The target was an XRE family transcriptional regulator from Microbacteriaceae: MPEPSSEASRILGDRLRRRRRQLSLNQEAVAHRAGLNVSNYARIERGHGNPTFHTLIRLAAVLGLEPGELMSGFSAEHLPEPRGGPETVLIRRLR

The starting antibody Fv, with heavy and light chains each numbered sequentially: VH: QVQLVQSGAEVKKPGASVKVSCKAFGYTFTDYEIHWVRQAPGQGLEWVGWIAPKDGISRYAQKFQGRVTMTRDTSISTAYMELSRLRSDDTAVYYCARFVDGPTEPYFDYWGQGTMVTVSS VL: DIQMTQSPSSVSASVGDRVTIACQASQSVKKYLNWYQQRPGKAPQLLIYKASNLHSGVPSRFSGSGSGTDFTLTINSLQPEDFATYYCQQSFKTPYTFGGGTKLEIK

This is the structural model for those sequences.
Amino acid sequence: MPEPSSEASRILGDRLRRRRRQLSLNQEAVAHRAGLNVSNYARIERGHGNPTFHTLIRLAAVLGLEPGELMSGFSAEHLPEPRGGPETVLIRRLR
Amino acid sequence: QVQLVQSGAEVKKPGASVKVSCKAFGYTFTDYEIHWVRQAPGQGLEWVGWIAPKDGISRYAQKFQGRVTMTRDTSISTAYMELSRLRSDDTAVYYCARFVDGPTEPYFDYWGQGTMVTVSS
Amino acid sequence: DIQMTQSPSSVSASVGDRVTIACQASQSVKKYLNWYQQRPGKAPQLLIYKASNLHSGVPSRFSGSGSGTDFTLTINSLQPEDFATYYCQQSFKTPYTFGGGTKLEIK
């Protein structure tokens, strides 16, 4: 099996698959209701997608979830290194 | 090399329960759903339900809701189906099968050898 | 539930014959239709998935076609090992229902 793009993508894909199977839906049914072709949805479920914010919201709606449920528990450690080379991004308190 | 090995034949009286096991070999047990399908003597195949070994989520055909329970033990790669309040028309061979899910692949690729359950009064 | 109807329920044929088995769904299952072969006393084995795709190791004399509600399994040039019972099965929506089977016997 191909490796997931990131730990975040793997976790998201697992959550989508789990919920879809709970609802007894096939991948085509979810994809079409979310405005995706089935190949793109299948890639997201396998952990090979990086869906847009809008796509995440549509998937949550199709699956009867709050978008926060899909996003729960993620941190930057679930992602690969940022593009553009080594940069230090400091988290600062906003005023 | 993928193999599903089921427990042996059972003879039960009406009203009893039966628990059939299905041990998986040759693959990562938690990656695939296990579905249960039965076949009455001389008759066709009837889907009973499924369990996802990773988290234990299960779904049952309406006909069996309330009488069937599917469980698993991931430490020994084994799925179970328990059918209660047995009737003579539950006499059948019970198969477990590995389910392949995907846009092109929703099918049963490997089946256990079957477990004959005979319910006689 | 989606009802699956197979015809014929049995067929007699000779080695070398071409046999066609029909399967009809009570509502559209798109292409989510599988075919299984079951030899006496054995578990079913997958032949064809998603209407027309041969499973690994299945001889090319087997073919499947159809979509929606009407599906066909064709066996060209029957071999002795092909005498078995054949089942269609929809994988579109649970419960995943099977056809009643078609028993293929030696004439």

All structures and binding effects described here came from computation, not measurement.

## Trial 1: heavy I57L

Per the model, heavy I57L moved binding upward relative to the starting design. In CDR-H2, the isoleucine had rested against target R18 and Q22, while the leucine kept only the Q22 contact. The two side chains are equally large and differ in where they branch, so shape may have mattered, but the contacts did not explain the gain. This variant became the current lead.

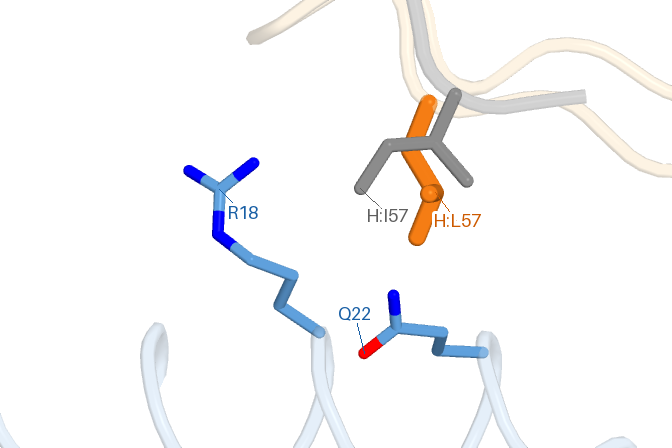
Heavy I57L, with the old side chain in gray, the new one in orange, and target R18 and Q22 in blue. The close-ups each come from a single predicted structure, whose polar contacts are dashed; the discussion ignores those that don't recur across predictions.

## Trial 2: heavy F99L/light Y32W

For the heavy F99L/light Y32W variant, binding was expected to be far weaker than the current lead's. Heavy F99 in CDR-H3 had only grazed target R21, whereas light Y32 in CDR-L1 had hydrogen-bonded to target E28. The variant could not be placed reliably on the target. Losing the tyrosine hydroxyl was a plausible cause, but a smaller residue at heavy 99 could also have unsettled CDR-H3. Neither substitution was kept.

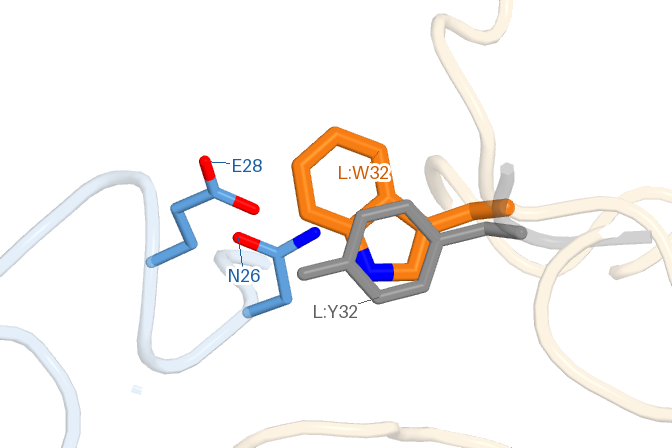
Light Y32W beside target N26 and E28.

## Trial 3: heavy G102A

Heavy G102A, placed in the current lead, seemed inconsequential for predicted binding. Glycine and alanine alike only brushed target Q27. Nearby, the heavy D101 backbone gained a hydrogen bond to target Q27, heavy P103 settled against the same residue, and light Y32 met target N26. CDR-H3 apparently had room for a methyl group, but the added contacts brought no clear benefit, and the glycine stayed.

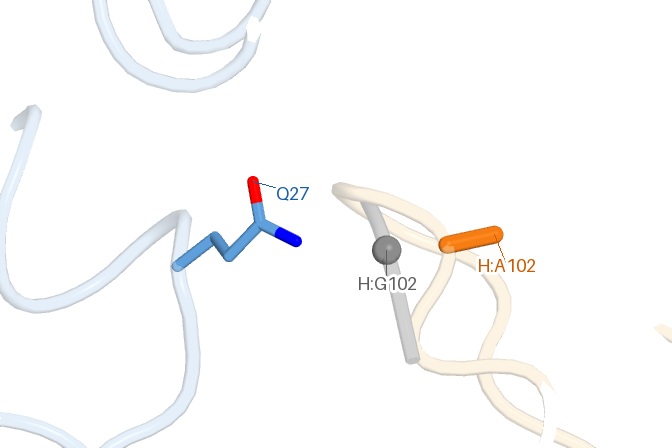
Heavy G102A next to target Q27.

## Trial 4: light Y32L

The binder bearing light Y32L was predicted to stick to the target far worse than the current lead. Leucine has no side-chain donor to replace the tyrosine's hydrogen bond to target E28, and no dependable bound structure emerged. Together with the earlier tryptophan variant, this suggested that the site favored a ring holding a hydroxyl within reach of the carboxylate. The tyrosine was retained.

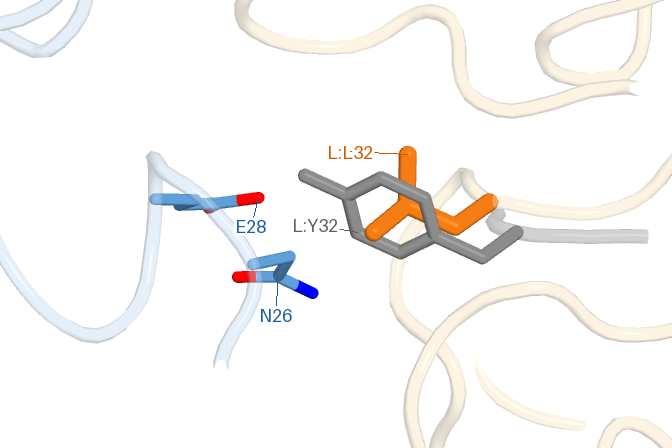
Light Y32L with target N26 and E28.

## Trial 5: light K30Y

When the binder carried light K30Y, its computed affinity fell far below the current lead's. The CDR-L1 lysine had formed a salt bridge with target E28, and with tyrosine there the binding mode became uncertain. Tyrosine can donate a hydrogen bond but carries no positive charge, so charge pairing was probably what this position supplied. The substitution was dropped.

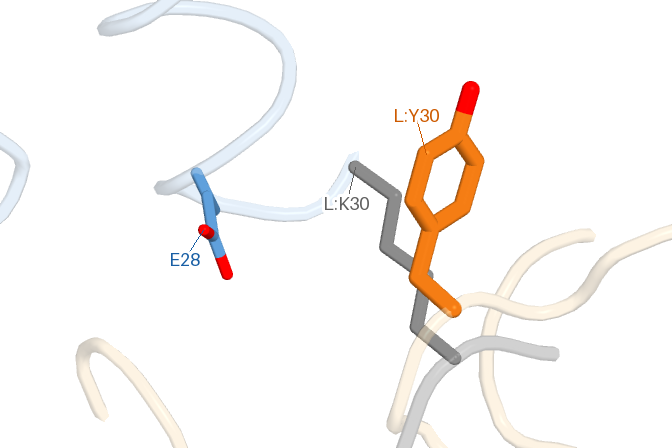
Light K30Y near target E28.

## Trial 6: heavy E33Q

Checked in silico, heavy E33Q looked like a major downgrade from the current lead. The CDR-H1 glutamate had lain against target R21 and formed a salt bridge with it, whereas the variant gave no trustworthy complex. Glutamine has nearly the same size and shape but is neutral, which pointed to the negative charge as the important feature. Heavy E33 stayed.

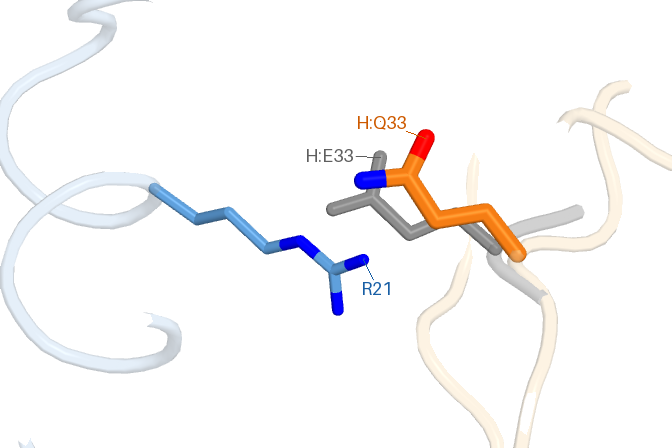
Heavy E33Q beside target R21.

## Trial 7: heavy P103V

After heavy P103V, modelled binding moved sharply downward relative to the current lead. The CDR-H3 proline had nestled against target V38 and A42, on the face of a helix, and the valine variant had no well-defined placement. Valine is also nonpolar, so hydrophobicity alone appeared insufficient. Proline's ring may have held the loop in a shape that a beta-branched residue suited poorly. The proline was kept.

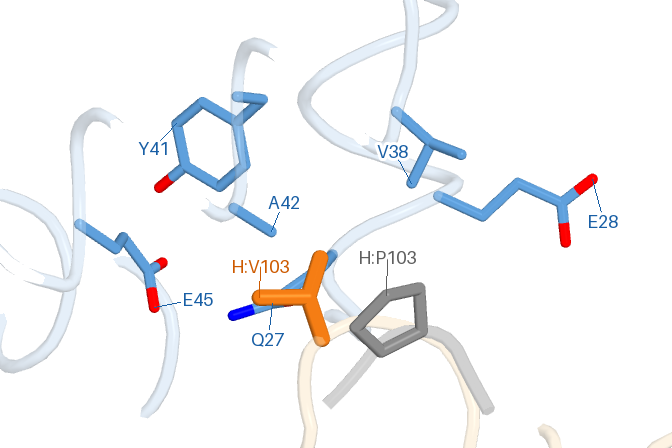
Heavy P103V laid onto the earlier design's pose, with target Q27, E28, V38, Y41, A42 and E45.

## Trial 8: light T94E

With light T94E, binding was expected to be stronger than the current lead's. The CDR-L3 threonine had made only glancing contact with target S24. Glutamate hydrogen-bonded to that serine and formed a salt bridge with target R21, although light Y96 lost its hydrogen bond to the arginine. Target R21 now had an acidic partner from each chain, which likely outweighed that loss. Light T94E joined heavy I57L in the current lead.

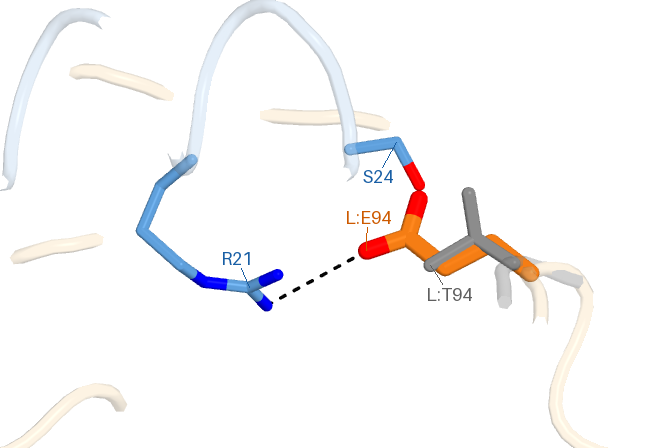
Light T94E with target R21 and S24.

## Trial 9: heavy D31W/light E94T

In the model, heavy D31W/light E94T seemed strongly unfavorable to binding when placed in the current lead. Heavy D31 in CDR-H1 had leaned on target M1, and light E94 had bonded with target R21 and S24. No reliable complex was found for the variant. Restoring the threonine gave up the previous gain, but an earlier lead had kept a defined interface with it, so the bulky tryptophan probably did harm too. The pair was discarded.

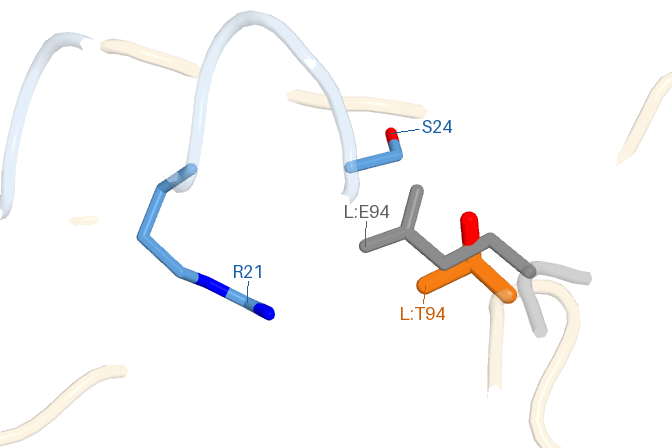
Light E94T beside target R21 and S24.

## Trial 10: heavy Y32F/P106N

The binder bearing heavy Y32F/P106N was predicted to hold the target far better than the current lead. In CDR-H1, heavy Y32 had skimmed target M1, and the phenylalanine made no lasting contact. In CDR-H3, heavy P106 had lacked a consistent target partner, and the asparagine just reached target N26. Elsewhere, heavy L57 came against target R21, and the heavy D101 backbone gained a hydrogen bond to target Q27.

These modest changes did not account for so large a gain. Removing a hydroxyl or a proline's backbone constraint might have let the loops seat better, but neither substitution was tested alone. Both were carried into the current lead.

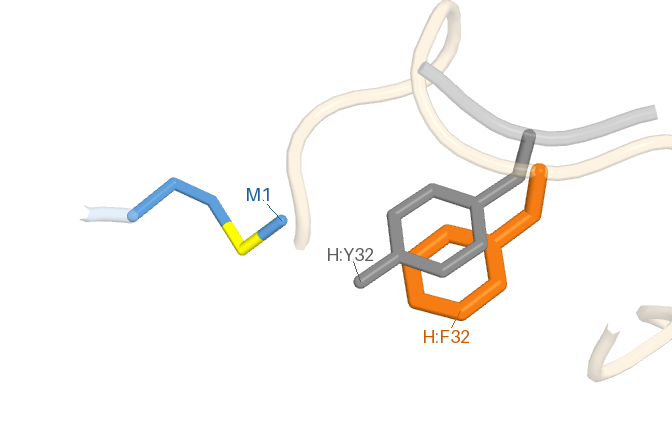
Heavy Y32F near target M1.

## Trial 11: heavy P103G

With the binder carrying heavy P103G, predicted affinity fell below the current lead's. By this stage, the proline sat against target A42 and shared a backbone-to-backbone hydrogen bond with target E28. Glycine's backbone bonded to target Q27 instead, while heavy D101 lost its own bond to that residue and light E94 no longer lay snugly against target S24. The more flexible loop had probably shifted, and the substitution was set aside.

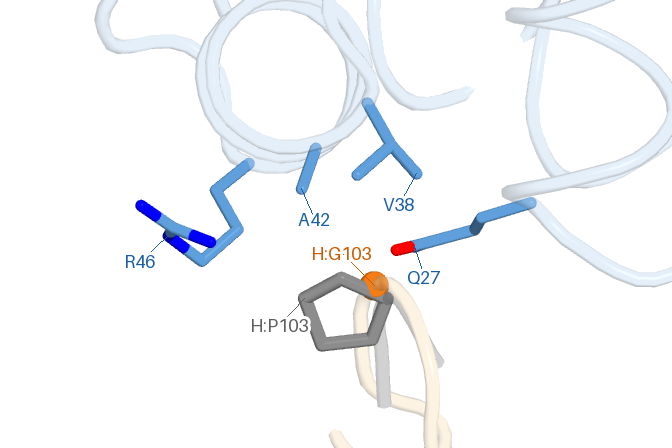
Heavy P103G among target Q27, V38, A42 and R46.

## Trial 12: heavy E33T/T104K

Evaluated computationally, heavy E33T/T104K looked like a severe downgrade from the current lead. Heavy E33 had paired with target R21, and heavy T104 in CDR-H3 had rested on target V38. The variant's position on the target was unresolved. As with heavy E33Q, losing the acid could have been enough, although a long, charged lysine beside the nonpolar valine may have added to the cost. Neither substitution went forward.

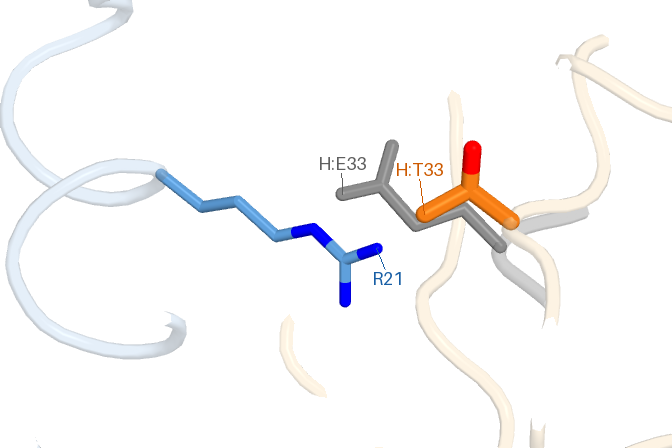
Heavy E33T next to target R21.

## Trial 13: heavy R59H

Per the model, heavy R59H moved binding neither up nor down appreciably relative to the current lead. The CDR-H2 arginine had hydrogen-bonded to the backbone of target Q22 and lain against target S24. The shorter histidine hydrogen-bonded to target S24 instead. Arginine's length and full positive charge thus appeared dispensable, but the current lead was left unchanged.

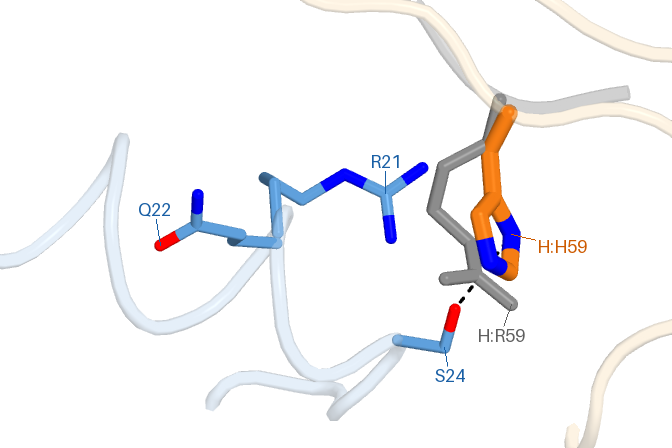
Heavy R59H with target R21, Q22 and S24.

## Trial 14: heavy P103H/T104I

For the heavy P103H/T104I variant, binding was expected to be weaker than the current lead's. Histidine exchanged the proline's contacts with target E28 and A42 for a backbone hydrogen bond to target Q27 and close contact with target V38 and S39. Isoleucine did not sustain the threonine's contact with target V38, and heavy D101 lost its backbone bond to target Q27. The resemblance to heavy P103G suggested another loop shift, though the isoleucine could have contributed. Both substitutions were dropped.

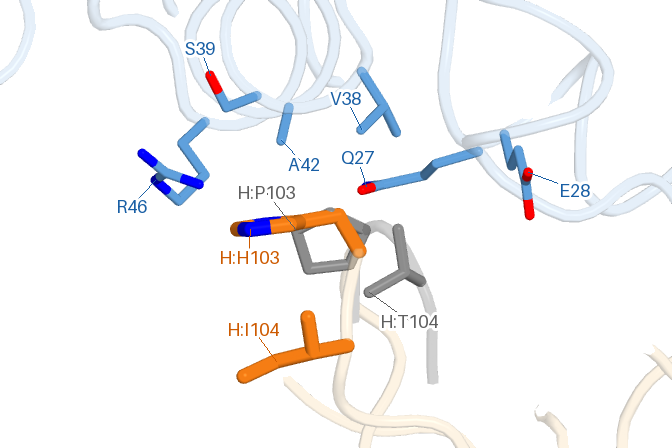
Heavy P103H/T104I among target Q27, E28, V38, S39, A42 and R46.

## Trial 15: heavy R59L

Placed in the current lead, heavy R59L seemed to matter little for computed binding. Leucine gave up the arginine's hydrogen bond to the target Q22 backbone and made only faint contact with target R21, Q22 and S24. Since arginine, histidine and leucine all fared about equally, hydrogen bonding from this position probably contributed little. The arginine remained.

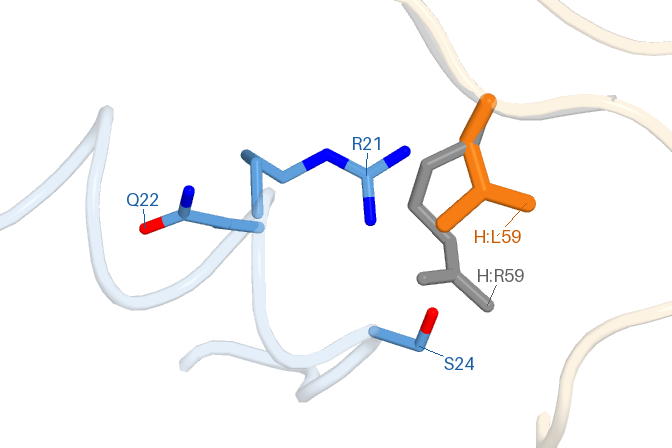
Heavy R59L beside target R21, Q22 and S24.

## Trial 16: light E94A

The binder bearing light E94A was predicted to stick far worse than the current lead. Alanine lost the salt bridge to target R21 and the hydrogen bond to target S24, and made no persistent contact of its own. Packing also lapsed between heavy E33 and target R21, heavy R59 and target S24, and heavy T104 and target V38.

Light Y96 regained its hydrogen bond to target R21, while heavy P103 met target V38 and light Y32 lay against target E28. These gains apparently could not replace the carboxylate, consistent with threonine's weaker showing at this position. Light E94 was kept.

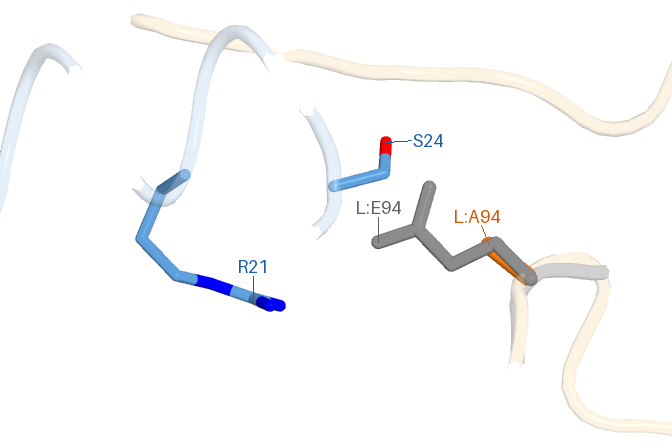
Light E94A with target R21 and S24.

## The final design and what the target favored

The best design overall came from trial 10. It carried heavy Y32F/I57L/P106N and light T94E, and was predicted to bind far better than the starting design, through a confidently modelled interface.

Its sequence was: VH: QVQLVQSGAEVKKPGASVKVSCKAFGYTFTDFEIHWVRQAPGQGLEWVGWIAPKDGLSRYAQKFQGRVTMTRDTSISTAYMELSRLRSDDTAVYYCARFVDGPTENYFDYWGQGTMVTVSS VL: DIQMTQSPSSVSASVGDRVTIACQASQSVKKYLNWYQQRPGKAPQLLIYKASNLHSGVPSRFSGSGSGTDFTLTINSLQPEDFATYYCQQSFKEPYTFGGGTKLEIK

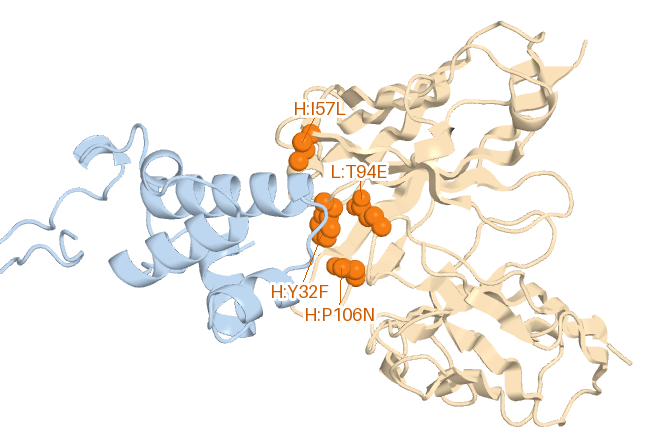
The whole final complex, with the target in pale blue, the binder in pale orange, and side chains that differ from the start as orange spheres.

The predictions favored a binder that surrounded target R21, with glutamates at heavy 33 and light 94 supplying negative charge and heavy W50 and L57 supplying nonpolar surface. Leucine was preferred to isoleucine at heavy 57. For target E28, they favored a positive side chain at light 30 and a hydrogen-bonding tyrosine at light 32. Further salt bridges joined heavy K54 to target D14, heavy D55 to target R17 and R18, and heavy D101 to target R20, although that aspartate also lay near the like-charged target E45. No trial tested those pairings.

In CDR-H3, the predictions favored proline at heavy 103, against target A42, probably for loop shape as well as contact. Phenylalanine at heavy 32 and asparagine at heavy 106 were favored as a pair, despite little direct contact with the target. Heavy 59 tolerated histidine or leucine, and heavy 102 tolerated alanine. By these predictions, the changes to avoid were neutralizing heavy E33, light E94 or light K30, replacing light Y32 or heavy P103, and probably putting tryptophan at heavy 31.